A tyrosine on a helix marks the site we are looking at, with a glutamate and an isoleucine nearby and a stretch of beta strands alongside. It belongs to our target, the 4a-hydroxytetrahydrobiopterin dehydratase of Chlorellaceae, and our binder is an antibody Fv.

Here is the target sequence: MCEQLSGWTVTEDGHGYLRLRQQYRMKSFLKALELCDRIAEVAEAEGHHPDVHVTGWNRLAVELWTHSRHGLTENDYIMAAKIDAIPKDDLLGGKKKKFGDI

And here is the starting design: VH: EVQLVESGGGVVQPGGSLRLSCVASGFTISGHLMNWVRQAPGKGLEWVAFVLGENKSIYYAESVRGRFTISRDDSKNTVFLQMDSLRPEDTAIYYCAKLDFGSSSSSSGGYFDHWGQGTLVTVSS VL: QSALTQPASVSGSPGQSITISCTGTTSEVASLNYVSWYQQHPGKAPKAIIFDASKRPSGISNRFSGSKFGNTASLTISGLQAEDEADYYCAALGKNPGWLFGGGTKVTVL

Co-folded model of the target and the binder:
Amino acid sequence: MCEQLSGWTVTEDGHGYLRLRQQYRMKSFLKALELCDRIAEVAEAEGHHPDVHVTGWNRLAVELWTHSRHGLTENDYIMAAKIDAIPKDDLLGGKKKKFGDI
Amino acid sequence: EVQLVESGGGVVQPGGSLRLSCVASGFTISGHLMNWVRQAPGKGLEWVAFVLGENKSIYYAESVRGRFTISRDDSKNTVFLQMDSLRPEDTAIYYCAKLDFGSSSSSSGGYFDHWGQGTLVTVSS
Amino acid sequence: QSALTQPASVSGSPGQSITISCTGTTSEVASLNYVSWYQQHPGKAPKAIIFDASKRPSGISNRFSGSKFGNTASLTISGLQAEDEADYYCAALGKNPGWLFGGGTKVTVL
């Protein structure tokens, strides 16, 4: 069993609150929106919703945190794993750098 | 109340394998980040891996990635560490540790609130 | 080079206060606002004494206090007692979402 969280980083916002953050480079704007739809289905089923941000037409950033706790909880880690399990290779574009962007 | 008991340590030759177990009581492991932390003789603490819940939220230290596999058995409330391709630098006491994010509305980064007493792994010819 | 740097040893006399530093790199440590501290007596498992930089778990003496300034967290032990002689480790969540430990500080009570 070699599954693990991949490409997530821990970031701190301007208030000192922690986030789990993932970023994808998408094949197109439409493919970015399609991945948002796939993420939304998982988020609705789990009752735990990420922040999603599509910029530069093909970049999708996903941030996980628990509002009532102003930071990270176990639910954010569970949701990160569920997002990683979403089939998405057909939507991703471009080569990523070795760190930070995968 | 909360207790963590490790077992499965022993002496093994380089390239060998061992499987560690950590039996938990007083809480359900699936709801918490369960961790292995190791300490080489006379040295400091080194985090090894965590696992969370049925969804297999798992992360490994780079020093063990590809050689160690963390897993769990919910029916026995037990966490495992399968250690393959063991090296002399893997010689350490291996602790099982529970991460706690707290229950308050204030932000937390998590900390290891309960530790087992450890099990010794010696990799030596 | 450790992402969290501690002095190798600190000593003090009974009744004194001592402070242990833990300095993190911004490239590896997610936040020093959430540093935790662990006490380890010889042959024993570590025990949490401070979390989130300055909070104490239930049952921990108020002689242990924590603070943070810039990229440095500090553990202060006031009213030093013989039982405080132990190894002390800081820990923090990394930007790569594992955990980082400092190298440890041996406290000697003179």

Nobody has measured binding here; every structure and effect you will meet comes from computational prediction. Binder residues carry HC or LC, for heavy or light chain, and residues without that label are the target's. Numbering is sequential along each chain.

That tyrosine is Tyr77. At the start, HC Leu33, HC Phe50 and HC Phe101 all rest against it, while CDR-H3 hydrogen bonds to Arg69. The light chain covers the strands, from Val10 and Glu12 to Leu18. Each mutant is built on the running best and compared with it.

We begin with HC Leu33Asn in CDR-H1 and HC Ser104Ala in CDR-H3. Predicted affinity decreases sharply. Before, the leucine lay against Tyr77 and the serine's backbone bonded to Arg69; now the antibody cannot be placed with confidence. A polar amide may be a poor substitute for a hydrocarbon beside that ring, but we cannot separate the two substitutions.

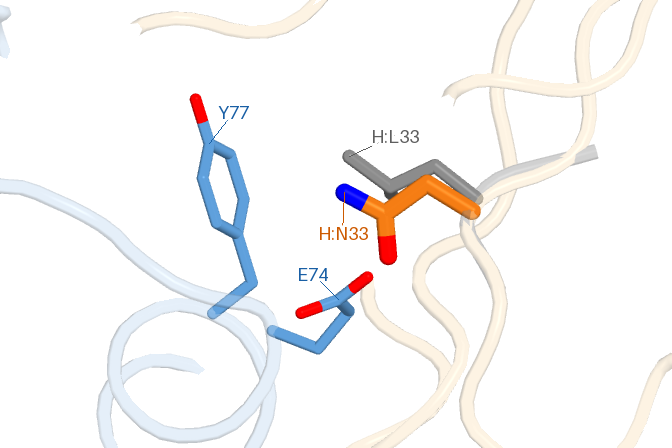
HC Leu33Asn is laid onto the earlier pose near Glu74 and Tyr77, with the old side chain gray, the new one orange and target residues blue. Throughout, dashed lines are the polar contacts of just the one model drawn; the text counts only contacts that most of the models share.

Now take HC Phe50Leu, in CDR-H2. The result is a large decrease in predicted affinity. Phenylalanine touches both Leu5 and Tyr77, whereas leucine keeps no lasting contact with the target. New contacts form at Cys2 and Trp8, but HC Asp100 also ends up near the like-charged Glu74. Being hydrophobic seems insufficient here; the ring's reach probably matters.

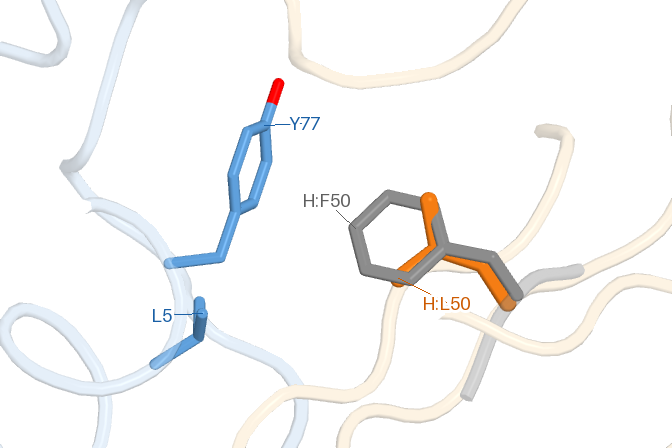
HC Phe50Leu is shown with target Leu5 and Tyr77.

With HC Leu33Ile and HC Ser107Leu together, predicted affinity decreases. The isoleucine keeps Tyr77 and adds Glu74. In CDR-H3, the new leucine still meets Tyr17 but loses the serine's contact with His70, including a hydrogen bond to its backbone. HC Phe101 and HC Gly102 also release Arg69, and HC Phe50 leaves Leu5. Either substitution could be responsible.

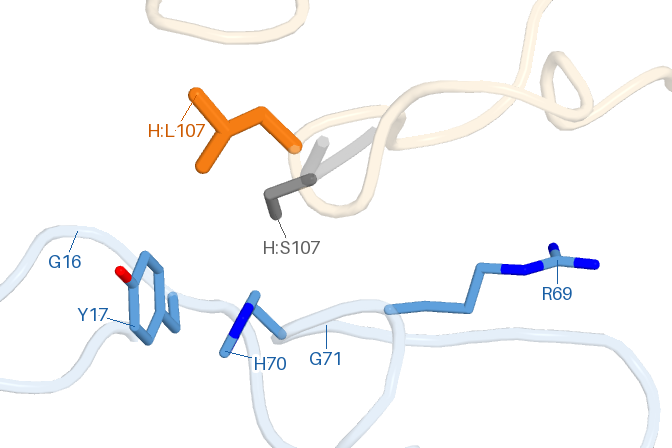
HC Ser107Leu appears among target Tyr17, Arg69, His70 and Gly71.

HC Asn55Thr, in CDR-H2, leaves predicted affinity essentially unchanged. The asparagine has no persistent partner, and the threonine reaches Lys82. An extra contact, then, need not bring a benefit, and we keep the starting design.

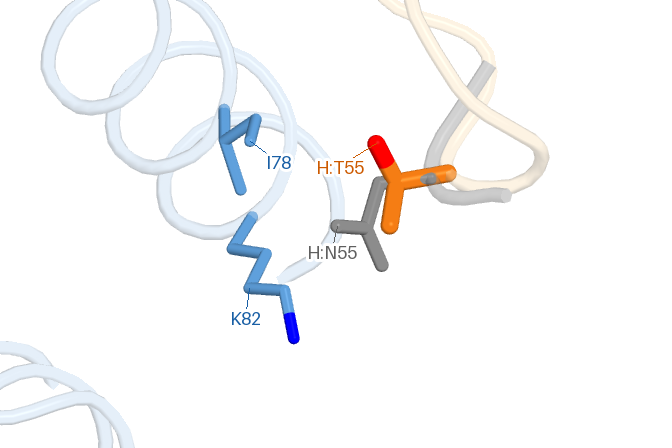
HC Asn55Thr is drawn with target Ile78 and Lys82.

The next mutant combines HC Phe50Ile with LC Tyr34Gly in CDR-L1. Predicted affinity decreases steeply. The phenylalanine had spanned Leu5 and Tyr77, while the tyrosine had covered Gly16 and Leu18 and bonded to the Gly16 backbone. With both rings gone, no reliable binding geometry emerges. Given what leucine did at HC 50, that position could account for much of this, so the tyrosine's share is uncertain.

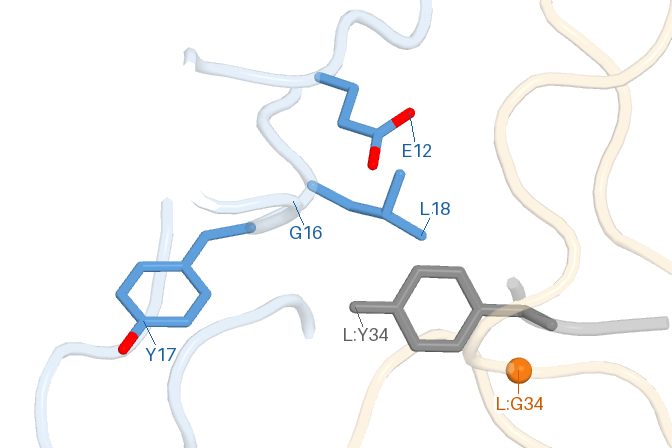
LC Tyr34Gly is shown with target Glu12, Gly16, Tyr17 and Leu18.

What about HC Phe101His with LC Tyr34Leu? Predicted affinity decreases greatly, and the arrangement of the complex is again uncertain. The phenylalanine had lain across Leu72, Thr73, Glu74 and Tyr77. Histidine is smaller and more polar, and leucine lacks the hydroxyl that tyrosine can offer Gly16. Both are plausible costs, and this mutant isolates neither.

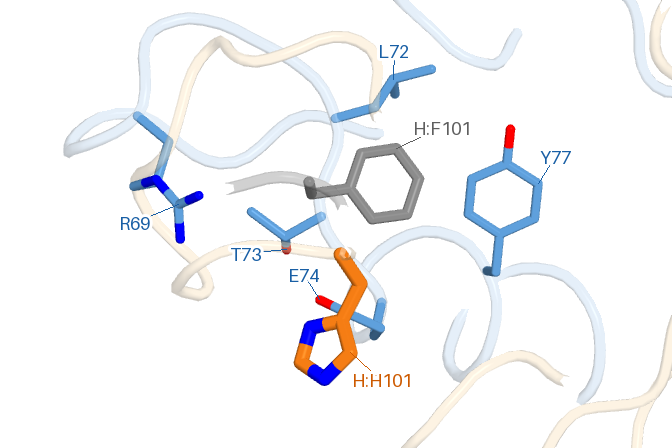
HC Phe101His is laid onto the earlier pose beside target Arg69, Leu72, Thr73, Glu74 and Tyr77.

Pairing HC Ser106Pro in CDR-H3 with LC Leu93Phe in CDR-L3 decreases predicted affinity. The phenylalanine keeps Val10 and adds Leu18, and LC Pro97 gains Trp8. The proline only grazes Arg69 and His70, but HC Ser104 loses its backbone bond to Arg69. Proline may constrain the loop, or the ring may be too bulky; we cannot tell which.

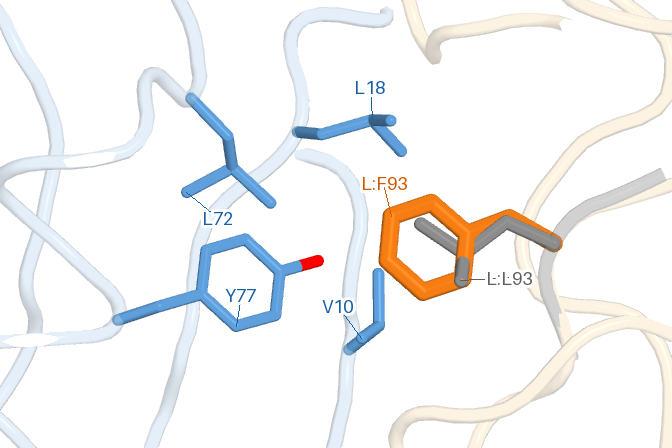
LC Leu93Phe appears with target Val10, Leu18, Leu72 and Tyr77.

For HC Ser105Arg, predicted affinity holds about level. The serine brushes Ser68, Arg69 and His70, and the arginine just brushes Ser68 and Arg69. With so little engagement, this CDR-H3 position apparently has room for a long, charged side chain.

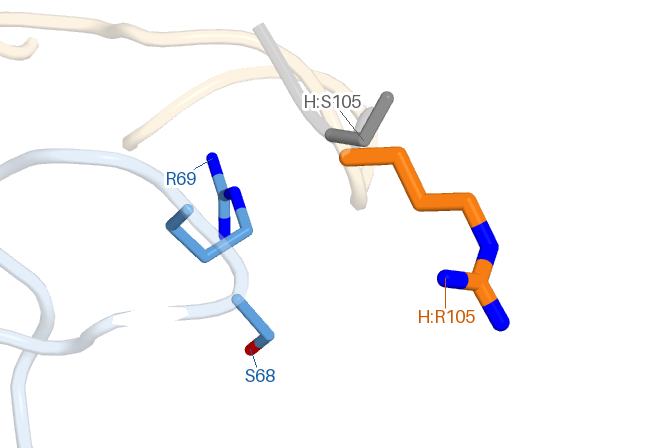
HC Ser105Arg is shown beside target Ser68 and Arg69.

Two residues along, we try HC Ser107Tyr, and predicted affinity decreases. The tyrosine settles against Gly71, giving up the serine's contacts with Tyr17 and His70 and its bond to the His70 backbone. HC Ile58 gains a backbone bond to Glu3, without making up the difference. Leucine lost the His70 bond too, which suggests that a small hydroxyl side chain fits here.

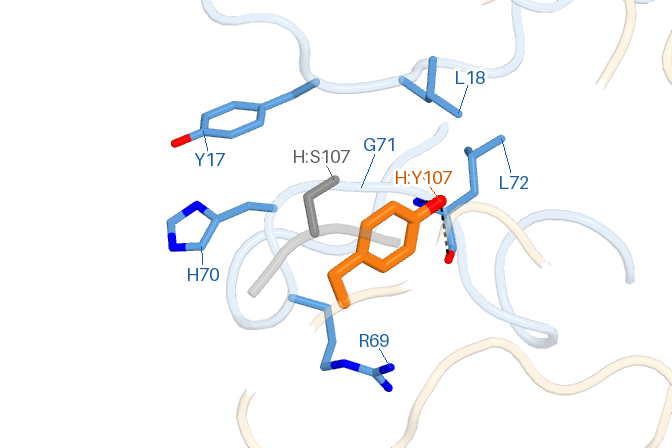
HC Ser107Tyr is drawn with target Tyr17, His70, Gly71 and Leu72.

HC Phe101Val brings a large decrease in predicted affinity. Where the ring covered Leu72, Thr73, Glu74 and Tyr77, valine only skims Leu72 and Glu74. The backbone bonds to Arg69 from HC 101 and HC Ser104 vanish, although HC Ser105 forms one. This substitution stands alone, and it suggests that the patch needs a broad, nonpolar side chain.

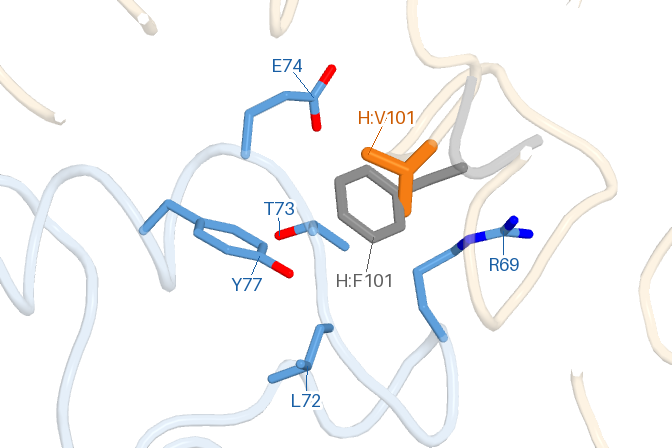
HC Phe101Val is shown with target Arg69, Leu72, Thr73, Glu74 and Tyr77.

Next come HC Ser57His, in CDR-H2, and LC Leu93Ile. Predicted affinity decreases sharply. The isoleucine holds Val10 as leucine did. The histidine trades the serine's hydrogen bond to the Tyr77 backbone for contact with Ala81, and HC Phe50 loses Leu5. The contacts point toward the histidine, though this pair alone cannot settle it.

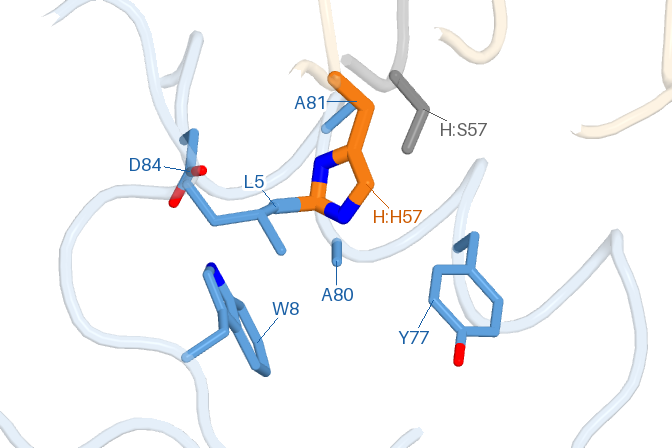
HC Ser57His appears among target Leu5, Trp8, Tyr77 and Ala81.

With HC Gly31Asp, in CDR-H1, predicted affinity increases. Glycine and aspartate both make only glancing contact with Glu74. Elsewhere, HC Tyr59 gains Leu5 and HC Ser104 loses its bond to Arg69. These contacts do not really explain the result, particularly with an acid now near another acid. This mutant becomes the running best.

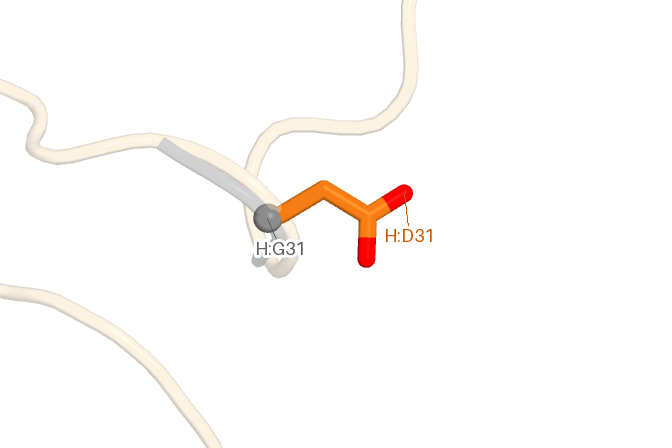
HC Gly31Asp is shown with no target residue close enough to draw.

On that background, LC Leu93Ile by itself makes no appreciable difference to predicted affinity. Either side chain sits against Val10, and HC Tyr59 and HC Ser107 pick up Glu3 and His70. We keep leucine, but this tolerance makes HC Ser57His the likelier cause of the earlier loss.

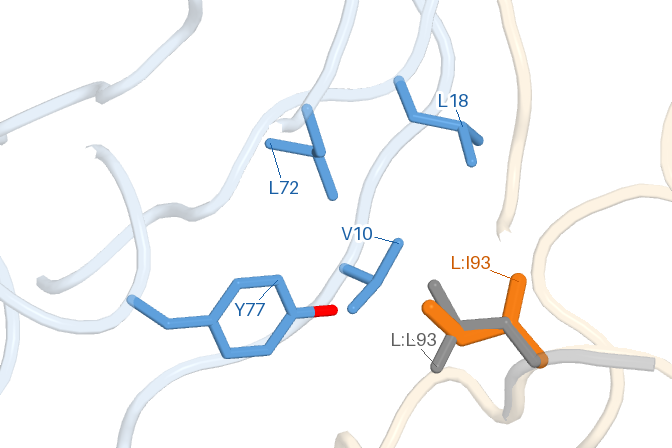
LC Leu93Ile is drawn with target Val10, Leu18, Leu72 and Tyr77.

Combine HC Ser57Tyr with HC Phe101Asn, and predicted affinity decreases greatly. Both original residues engaged Tyr77, the serine through a hydrogen bond and the phenylalanine through its ring, and the mutant has no dependable docked position. Bulk at the first site and a small polar group at the second both fit our earlier suspicions, though their effects are entangled.

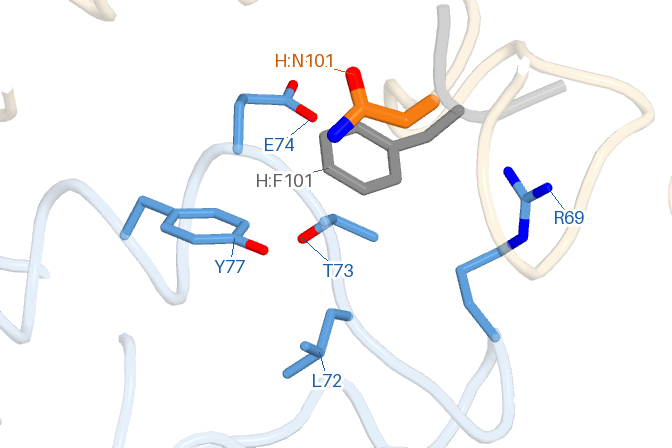
HC Phe101Asn is laid onto the earlier pose near target Arg69, Leu72, Thr73, Glu74 and Tyr77.

Predicted affinity stays about the same with HC Ser106Tyr. Like the serine, the tyrosine hardly meets Arg69. Its ring apparently finds no useful surface, and the substitution is not kept.

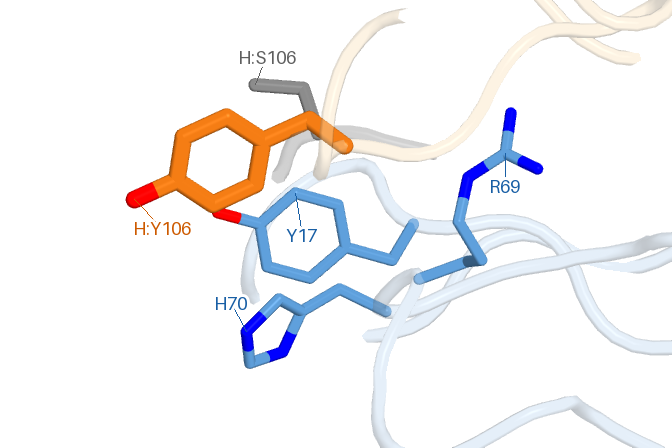
HC Ser106Tyr is shown with target Tyr17, Arg69 and His70.

Back in CDR-H2, HC Lys56Val increases predicted affinity. The lysine has no stable partner, whereas valine nestles against Ile78 and Lys82, and HC Ser103 gains a backbone bond to Arg69. A compact hydrophobic group probably suits Ile78, and removing a positive charge near Lys82 may help. We carry this forward alongside HC Asp31.

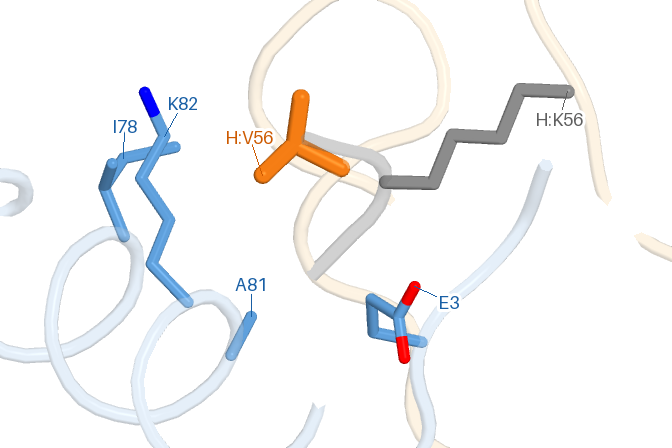
HC Lys56Val appears with target Glu3, Ile78, Ala81 and Lys82.

In CDR-L3 we make LC Gly94Ser and LC Pro97Leu together, and predicted affinity increases. The serine grazes Val10 as glycine did, and leucine takes over proline's contact with Leu5. The contacts that change are on the heavy chain: HC Ser57 now leans on Tyr77, HC Tyr59 meets Gln4, and the HC Tyr60 backbone bonds to Gln4. Meanwhile, HC Val56 lets go of Lys82, and HC Ser103 of Arg69. The loop may seat the antibody differently, but neither substitution can take the credit alone. Both join the running best.

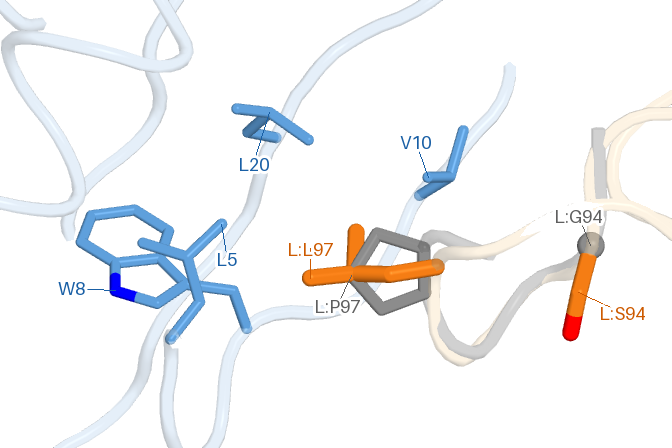
LC Pro97Leu and LC Gly94Ser are shown with target Leu5, Trp8, Val10 and Leu20.

That gives us the best design overall, carrying HC Gly31Asp, HC Lys56Val, LC Gly94Ser and LC Pro97Leu. Its predicted affinity is far above that of the start, and its interface is modelled with confidence.

Here is its sequence: VH: EVQLVESGGGVVQPGGSLRLSCVASGFTISDHLMNWVRQAPGKGLEWVAFVLGENVSIYYAESVRGRFTISRDDSKNTVFLQMDSLRPEDTAIYYCAKLDFGSSSSSSGGYFDHWGQGTLVTVSS VL: QSALTQPASVSGSPGQSITISCTGTTSEVASLNYVSWYQQHPGKAPKAIIFDASKRPSGISNRFSGSKFGNTASLTISGLQAEDEADYYCAALSKNLGWLFGGGTKVTVL

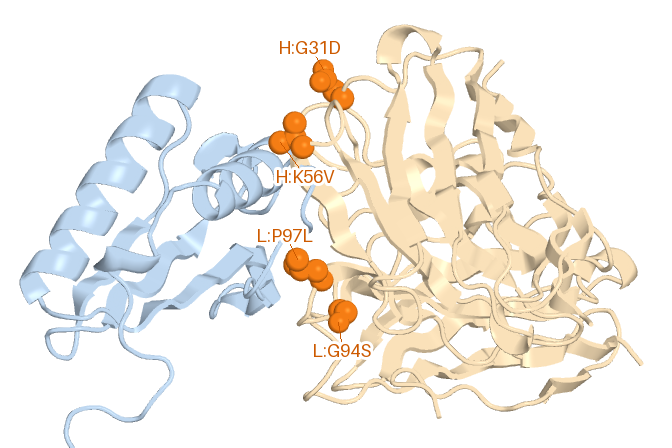
The whole final complex shows the target in pale blue, the binder in pale orange and the side chains that differ from the start as orange spheres.

So what does this target want? Above all, the predictions favor phenylalanine at HC 50 and HC 101, both against Tyr77, with one reaching Leu5 and the other Leu72 and Thr73. They favor serine at HC 57 and HC 107, where a small hydroxyl can reach the target's backbone, and a compact hydrophobic residue at HC 56 beside Ile78. CDR-H2 and the adjoining framework engage Gln4, while the CDR-H3 backbone bonds to Arg69 through partners that vary between designs.

On the strands, the favored design has leucine at LC 93 against Val10, with isoleucine about as good, and polar LC Ser31 and LC Asn33 bonding to Glu12. It retains LC Tyr34 at Gly16 and Leu18, though that residue was never changed alone. The predictions also favor HC Asp31, for unclear reasons, and LC Ser94 with LC Leu97 as a pair.

They argue against shrinking either phenylalanine, against bulk at HC 107 and probably HC 57, and against expecting much from larger side chains at HC 105 and HC 106, which scarcely reach the target.